User: What surface of the target does this binder cover? The target is an antitoxin SocA-like Panacea domain-containing protein from Bacillales, and the binder is an 80-residue minibinder.

Target: MASVYDVAKYFISLSEPETDREITHLKLQKLVYYAHAWHIAAYDGDPLVEDDNIEAWIHGPVFPRLYREYRHYGYSQINYSEDLIGNINALHHNEIDIIHVVWEIYGEFSGKYLENLTHTEEPWINAREGHDNFDYGNNVITNDDLLHYYGPLFAQMI

Starting binder: SKKEKRKELEKRLKRLEKLAKEYREILKELKKELEETGSQWFPEYPGYNPELSDEIDEAIWGLDDTMFEIEEIEEELKKL

Structure prediction before any mutation:
């Protein structure tokens, strides 16, 4: 398991500013979400992120502690800096492997594209049940929710 | 002091609650416009309306951010 900040910082280190592979705060949230989800699927339910929860916001799944640290970027591109919160050297090889796979699959897509993708998937949809899409809500998406949805999908990909 | 900090937090909370109400009103109107025009707010769908989508995105970020800050302040008030 890893800190949400370590995972986020690693994604930013892979980013390519001023290209389709730039990272905004919205995109960062979705990338960390998919890394956490696919880690659970790939490693029999073992979570990637240890120090944050996932809430189902209007803009899709959000890690609130990560949000607190990155909200000041607004819509702006995030550039890598050694001063960013987190320690990429604390990541284990299997965690880095998942981050690279997620980056290869999703890294070319905008945050808005990834937001729409999460809106079509059961973990976000089920956590929003009882809310209109434009209603504020912050229900938790659990690791079990992620395992139930992404586990079978991962099995089909192998 | 705790009393001065509580007063400042309560003032901020009142302002943010007003702002959240304003974003909810905006989103209600934008949702109605989306439905009445048959528009889509994501580019992946036919009928995508980029101008309306930008207005919706701005209002959603405003509401989510405002509600996050409200919850942070409410937690601080519980500690005082």
């Amino acid at each position: 398991m890893a800190s949400v900040y370590d995972v986020a910082k690693y994604f930013i280190s892979l980013s390519e500013p001023e290209t389709d592979r730039e990272i905004t705060h919205l995109k960062l949230q979705k990338l960390v979400y998919y890394a956490h989800a696919w880690h659970i699927a790939a490693y029999d339910g073992d979570p990637l992120v240890e120090d944050d929860n996932i809430e189902a916001w209007i803009h899709g799944p959000v890690f609130p502690r990560l949000y607190r640290e990155y909200r000041h970027y607004g819509y702006s591109q995030i550039n890598y800096s050694e001063d960013l919160i987190g320690n990429i050297n604390a990541l284990h090889h299997n965690e880095i492997d998942i981050i690279h796979v997620v980056w290869e699959i999703y890294g070319e897509f905008s945050g808005k594209y990834l937001e729409n993708l999460t809106h079509t998937e059961e973990p976000w949809i089920n956590a929003r049940e009882g809310h209109d899409n434009f209603d504020y809500g912050n229900n938790v998406i659990t690791n079990d929710d992620l395992l139930h949805y992404y586990g079978p999908l991962f099995a089909q990909m192998i | 002091s705790k009393k001065e900090k509580r007063k400042e937090l309560e003032k901020r909370l009142k302002r943010l609650e007003k702002l959240a109400k304003e974003y909810r009103e905006i989103l209600k109107e934008l949702k109605k416009e989306l439905e009445e025009t048959g528009s889509q707010w994501f580019p992946e769908y036919p009928g995508y309306n980029p101008e309306l989508s930008d207005e919706i995105d701005e209002a959603i970020w405003g509401l989510d951010d405002t509600m996050f800050e409200i919850e942070e302040i409410e937690e601080e008030l519980k500690k005082l």

Expert: It covers a patch of loops and helices. The target's loops present Trp57, Ile58, His59, Tyr75, Phe134 and Tyr136. One helical stretch adds Tyr67, Arg68 and Arg71, and another runs from Lys112 to His119. The binder meets these mainly with its second helix and the loop before it. All structures here, and every verdict on whether binding rises, falls or holds, come from computation rather than measurement.

User: Each round compares a binder variant with the reference, the best design so far. Does the Glu71Phe variant hold on to the target more tightly?

Expert: Seemingly not; its predicted grip stays similar. The binder's Glu71 hydrogen-bonds to the target's Tyr136 and Asn138, and phenylalanine rests against the same residues instead. Nonpolar contact may make up for the lost bonds, or this spot may contribute little. The starting design remains the reference.

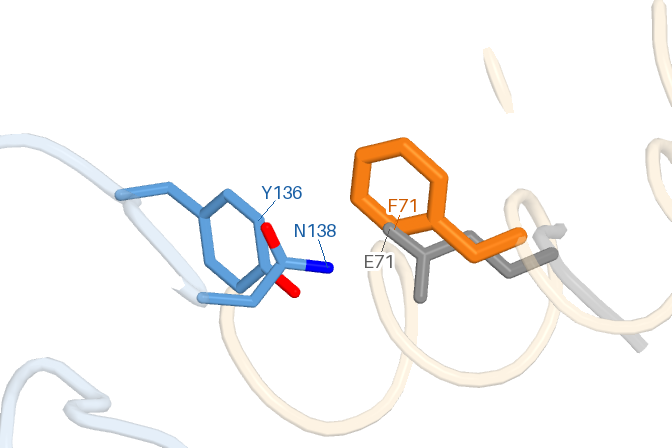
Glu71Phe beside the target's Tyr136 and Asn138, with the old side chain gray, the new one orange and target residues blue. Throughout, dashed lines are the polar contacts of just the one model drawn; only those that persist from model to model count as bonds in the text.

User: Does Glu58Lys make this binder stickier?

Expert: No, it is predicted to be about equally sticky. The binder's Glu58 only grazes the target's Tyr75, while lysine lies more fully against it. Since reversing the charge matters so little, the position is probably peripheral. The substitution is not kept.

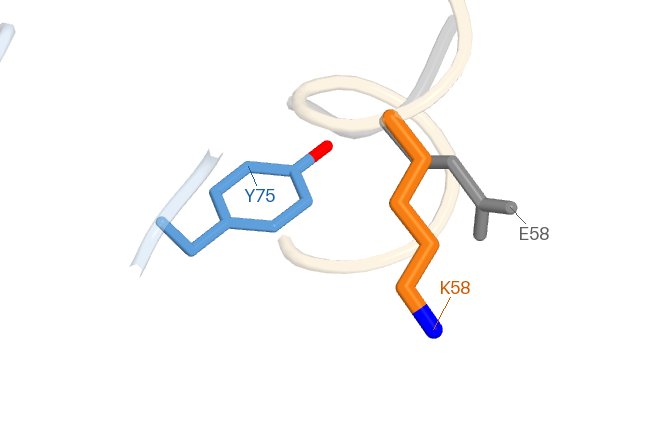
Glu58Lys next to the target's Tyr75.

User: Does Asp57Leu/Phe68Trp weaken or strengthen the grip?

Expert: It weakens the predicted grip greatly. In the reference, the binder's Asp57 forms a salt bridge with the target's Lys112 and touches His59, while the binder's Phe68 nestles among the target's Trp57, Pro64, Tyr67, Arg68 and Arg71. Leucine cannot pair with a charge, and tryptophan may be too bulky. But the variant cannot be placed reliably on the target, so its contacts are unknown and neither substitution can be singled out.

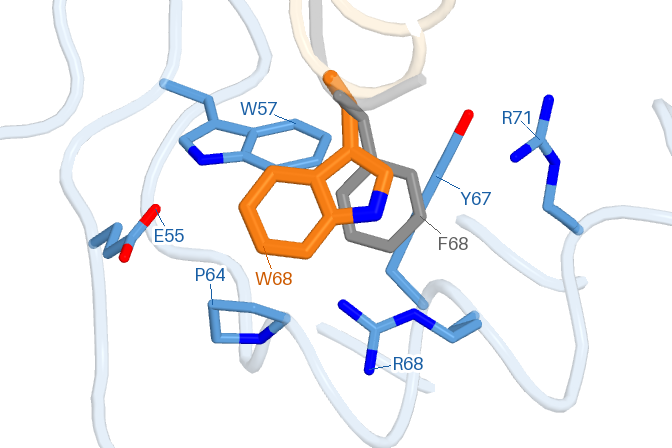
Phe68Trp among the target's Trp57, Pro64, Tyr67, Arg68 and Arg71.

User: Does Asp57His/Ile60Tyr reduce binding?

Expert: Yes, it sharply reduces predicted binding. Histidine gives up the salt bridge to the target's Lys112, although the binder's Asp54 picks one up. Tyrosine keeps isoleucine's contacts with the target's Ile58, His59 and Phe134, and both new residues hydrogen-bond to its Glu115. Meanwhile the binder's Trp41 loses its backbone hydrogen bond to Lys112, and its Phe42 leaves Lys112 and Glu115. The new pair may be displacing the binder's loop, at a cost the added bonds do not repay.

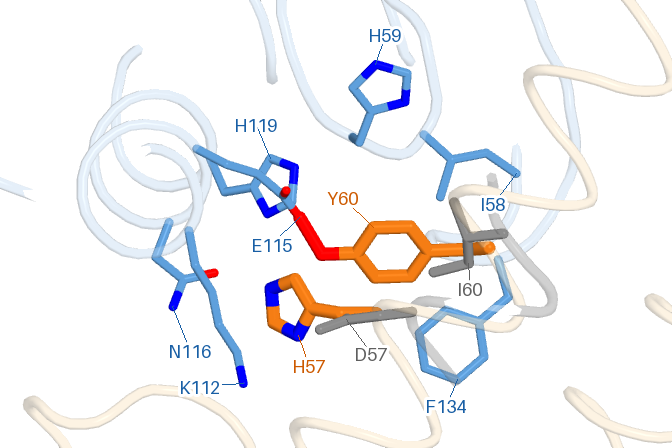
Asp57His/Ile60Tyr near the target's Ile58, His59, Lys112, Glu115 and Phe134.

User: Does the binder bind better with Phe68Tyr?

Expert: No, it is expected to bind worse. Tyrosine still touches the target's Trp57, Tyr67 and Arg68, but no longer Pro64 or Arg71. The only chemical difference is a hydroxyl, which suggests that this niche suits a plain, nonpolar ring. Phenylalanine stays.

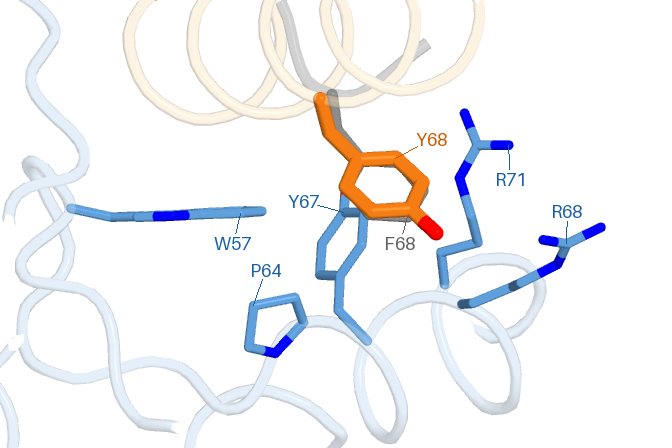
Phe68Tyr with the target's Trp57, Pro64, Tyr67, Arg68 and Arg71.

User: What happens to binding with Ile60Val/Glu74Lys?

Expert: Predicted binding improves, and this variant becomes the reference. Valine keeps the target's Ile58 and His59 but lets go of Phe134. The binder's Leu63 now reaches Ile58, while its Asp57 leaves His59 and its Trp61 leaves the target's Tyr67. Binder position 74 has no lasting contact with either side chain. A smaller residue at 60 may let the helix settle differently, but the lysine could act indirectly, so the credit is shared.

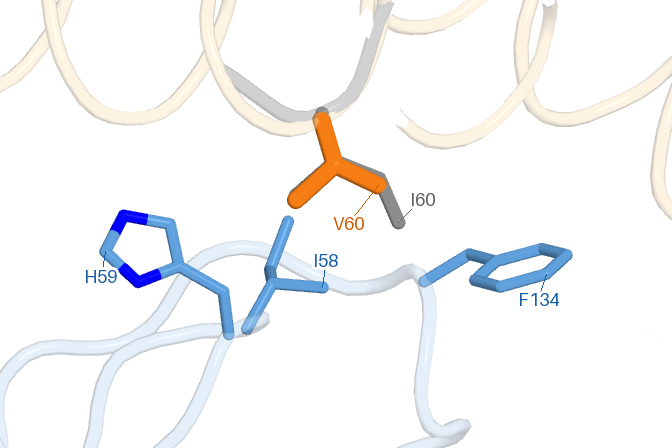
Ile60Val beside the target's Ile58, His59 and Phe134.

User: Does the Asp64Tyr/Met67Arg variant hold on more tightly?

Expert: Seemingly not; its modelled grip loosens. The binder's Asp64 hydrogen-bonds to the backbone of the target's Ile58 and His59. Tyrosine keeps the Ile58 bond and reaches the target's Tyr136 and Gly137, but loses the His59 bond. Arginine touches Tyr136 much as methionine does. Elsewhere, some contacts appear and others go, including the hydrogen bond from the binder's Ser53 to the target's Lys112. A carboxylate may suit that backbone better, though the arginine could also be responsible.

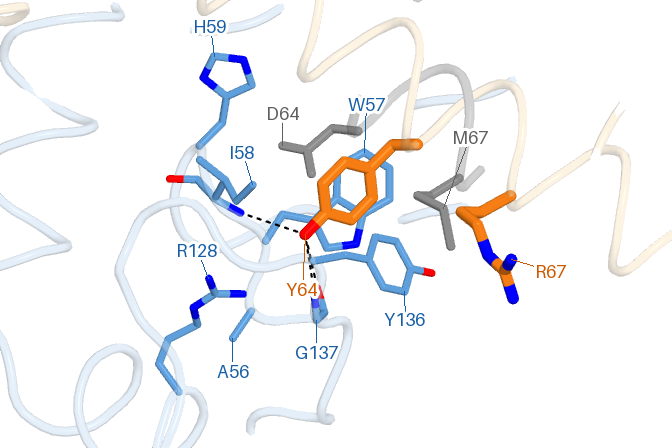
Asp64Tyr/Met67Arg near the target's Trp57, Ile58, His59, Tyr136 and Gly137.

User: Does Asp64Ala/Glu71Tyr make it stickier?

Expert: No, it is predicted to be far less sticky, with no trustworthy bound arrangement. Alanine has no side-chain group to bond with the backbone of the target's Ile58 and His59. The binder's Glu71 only brushes the target's Tyr136 and Asn138 in this reference, and that position tolerates phenylalanine in the starting design. That makes the lost aspartate the likelier cause, though it is not tested alone.

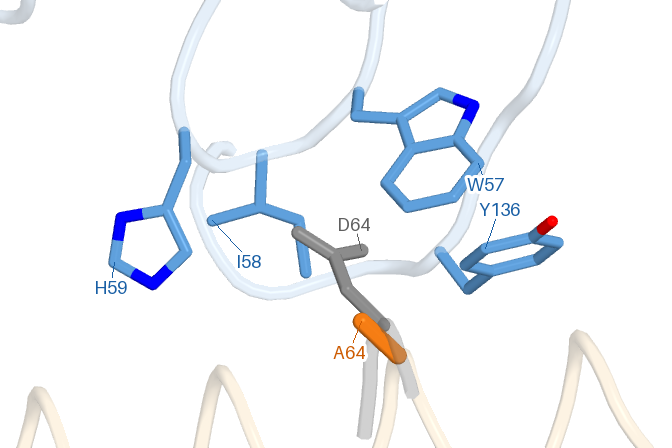
Asp64Ala beside the target's Trp57, Ile58, His59 and Tyr136.

User: Does Trp41Thr weaken or strengthen the grip?

Expert: It weakens it severely in the prediction. Trp41, in the binder's loop, lies against the target's His119 and Phe134 and makes a backbone hydrogen bond to Lys112. Threonine keeps no steady contact. The binder's Leu34 also loses Phe134, and its Phe42 loses the target's Lys112 and Glu115. The large indole ring appears to anchor this whole region, so it stays.

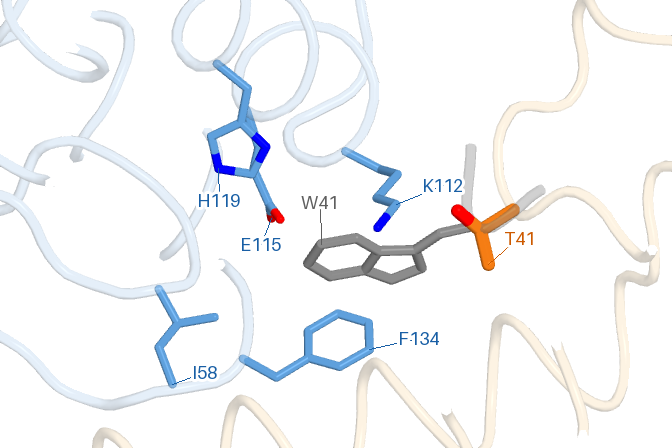
Trp41Thr with the target's Lys112, Glu115, His119 and Phe134.

User: Does Asp65Glu reduce binding?

Expert: Yes, computed binding drops. The binder's Asp65 hydrogen-bonds to the target's Tyr67 and forms a salt bridge with Arg71. The longer glutamate keeps the bridge but misses Tyr67. The binder's Leu63 and Asp64 also slip off the target's Ile58, and its Glu44 loses a hydrogen bond to Asn116. In this setting, the extra length seems to disturb the fit.

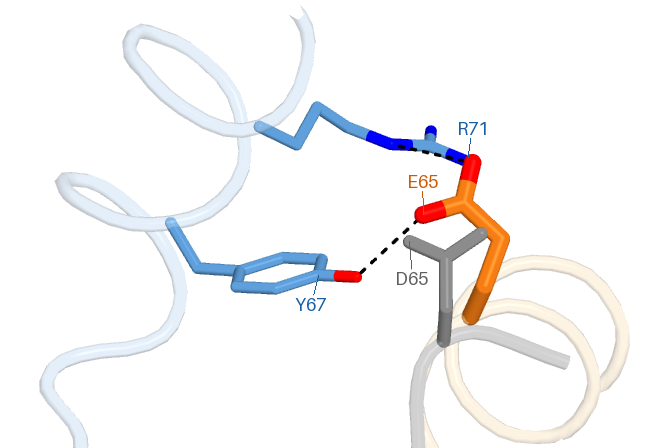
Asp65Glu facing the target's Tyr67 and Arg71.

User: Does the binder bind better with Trp61Asp?

Expert: Yes, it is predicted to bind better, and this becomes the reference. The binder's Trp61 merely leans on the target's Tyr75. Aspartate keeps that contact and hydrogen-bonds to both Tyr75 and His59, so a small polar group seems to serve this spot better than a large ring. The gain comes despite the binder's Leu63 and Asp64 losing contact with the target's Ile58, and Asp64 losing its bond to the His59 backbone.

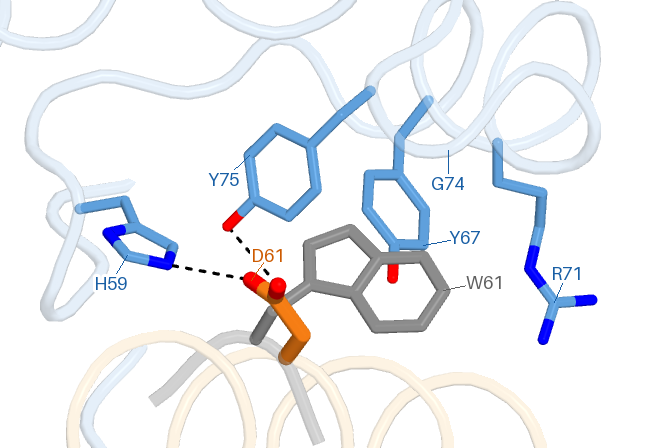
Trp61Asp near the target's His59, Tyr67, Arg71 and Tyr75.

User: What happens to binding if we go with Asp64Glu?

Expert: It improves in the prediction, making this the new reference. The binder's Asp64 is by now touching only the target's Trp57. Glutamate adds contact with Ile58, His59 and Tyr136, and hydrogen-bonds to the backbone of Ile58 and His59. Its extra methylene apparently carries the same charge far enough to reach that loop again.

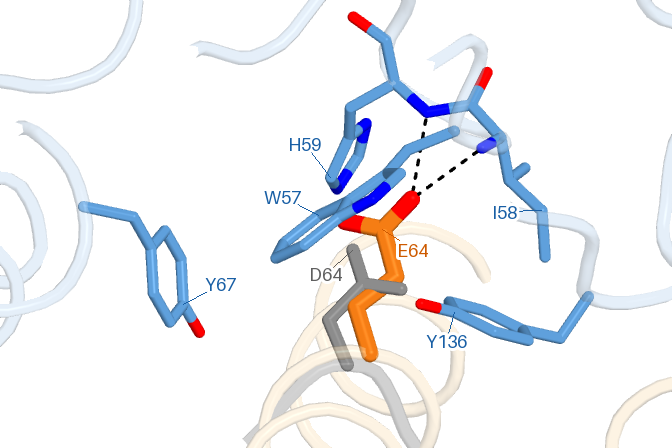
Asp64Glu with the target's Trp57, Ile58, His59 and Tyr136.

User: Does the Asp57His/Phe68Tyr variant hold on more tightly?

Expert: Seemingly not; its predicted grip loosens a great deal. Histidine touches the target's His59 and Lys112 without the salt bridge, which again passes to the binder's Asp54. Tyrosine again misses the target's Pro64. In the binder's loop, Trp41 loses the target's Lys112 and His119, and Pro43 loses Lys112. Phe68Tyr alone is unfavorable in the starting design, and the histidine plausibly adds to the damage.

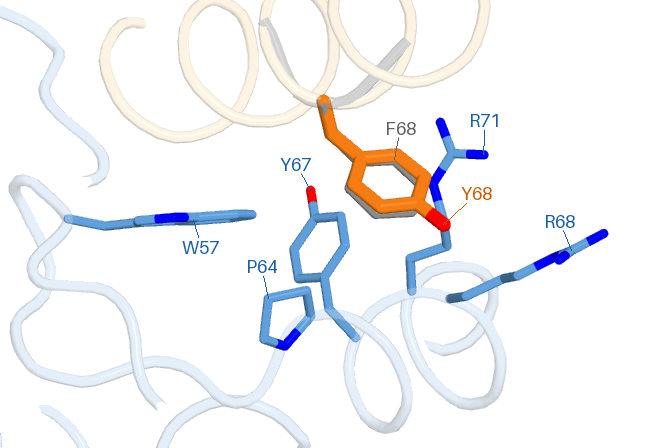
Phe68Tyr among the target's Trp57, Pro64, Tyr67, Arg68 and Arg71.

User: Does Val60Phe make the binder stickier?

Expert: No, it is expected to be less sticky. Phenylalanine keeps the target's Ile58 and His59 and adds Phe134, and the binder's Arg24 gains a salt bridge to the target's Asp135. But the binder's Trp41 loses Phe134, its Glu64 loses Tyr136, and its Glu44 loses the bond to Asn116. As with tyrosine here, a large ring may crowd out its neighbors. Valine stays.

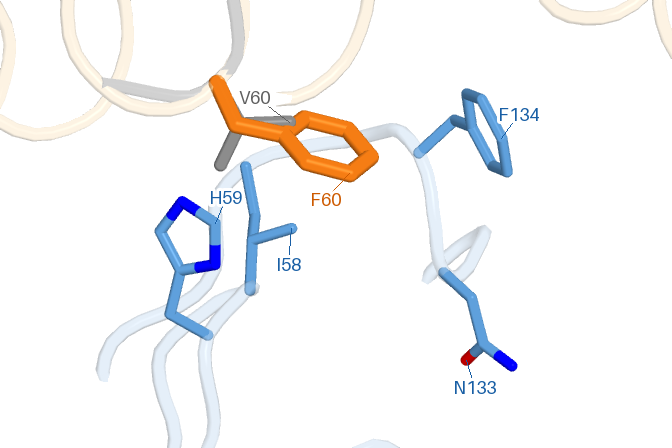
Val60Phe beside the target's Ile58, His59 and Phe134.

User: On the current reference, does Asp65Glu weaken or strengthen the grip?

Expert: Neither; the predicted grip is essentially unchanged. This time glutamate keeps both the hydrogen bond to the target's Tyr67 and the salt bridge to Arg71, though the binder's Glu64 loses contact with Ile58. Retaining the Tyr67 bond may be why the earlier penalty disappears, now that binder positions 61 and 64 have changed. Aspartate stays.

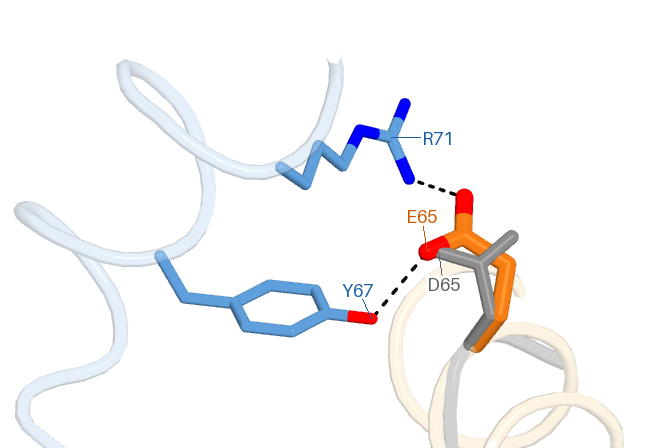
Asp65Glu next to the target's Tyr67 and Arg71.

User: Does Asp61Thr/Leu63Phe reduce binding?

Expert: No, modelled binding holds, and the reference is unchanged. Threonine hydrogen-bonds to the target's His59 and Tyr75 just as aspartate does, hinting that bonding matters more than charge here. Phenylalanine keeps leucine's contact with the target's Tyr136 and adds Ile58, while the binder's Glu64 loses Tyr136 and its Asp57 loses His59. These gains and losses may cancel.

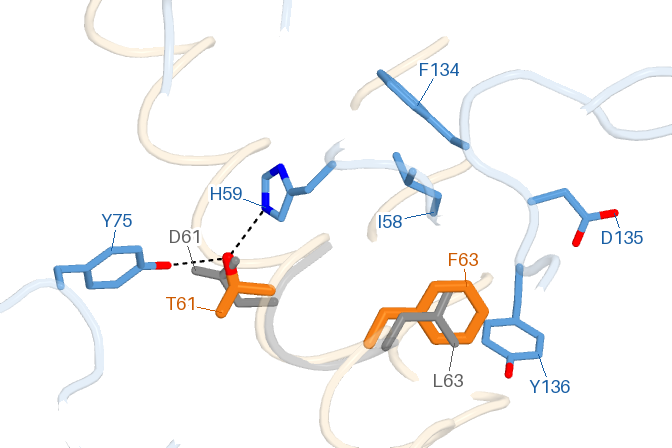
Asp61Thr/Leu63Phe near the target's Ile58, His59, Tyr75 and Tyr136.

User: Which design is best overall?

Expert: The one carrying Ile60Val/Trp61Asp/Asp64Glu/Glu74Lys. It is predicted to bind far better than the starting design, and its interface is modelled with confidence.

Final binder: SKKEKRKELEKRLKRLEKLAKEYREILKELKKELEETGSQWFPEYPGYNPELSDEIDEAVDGLEDTMFEIEEIKEELKKL

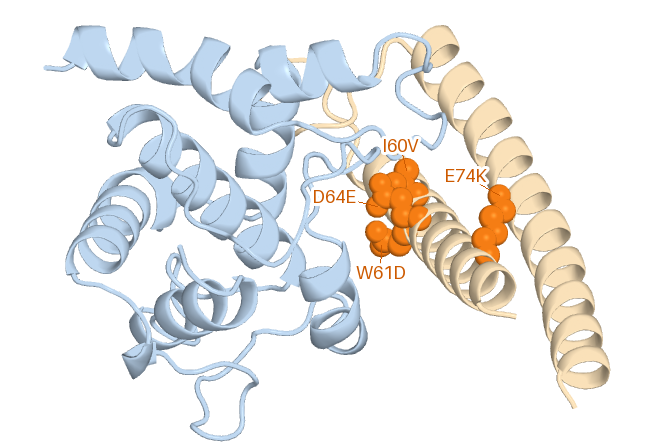
The final complex, with the target pale blue, the binder pale orange and side chains that differ from the start as orange spheres.

User: So what does this target want from a binder?

Expert: The predictions favor aromatic anchors with well-placed polar groups between them. The binder's Trp41 lies against the target's His119 and Phe134, and its Phe68 fills the niche by the target's Trp57, Pro64 and Tyr67. Between these, the binder does best with compact valine at 60, a small hydrogen-bonding residue at 61 for the target's His59 and Tyr75, and glutamate at 64 to reach the backbone of Ile58 and His59. Acidic residues at binder positions 57 and 65 pair with the target's Lys112 and Arg71, while binder positions 58 and 71 appear more tolerant.

The predictions argue against shrinking the binder's Trp41, adding a hydroxyl to its Phe68 or putting a large ring at 60. Variants lacking the acid at 57 or 64 also fare poorly, though each carries another substitution. Above all, they favor side chains that fit without displacing the contacts around them.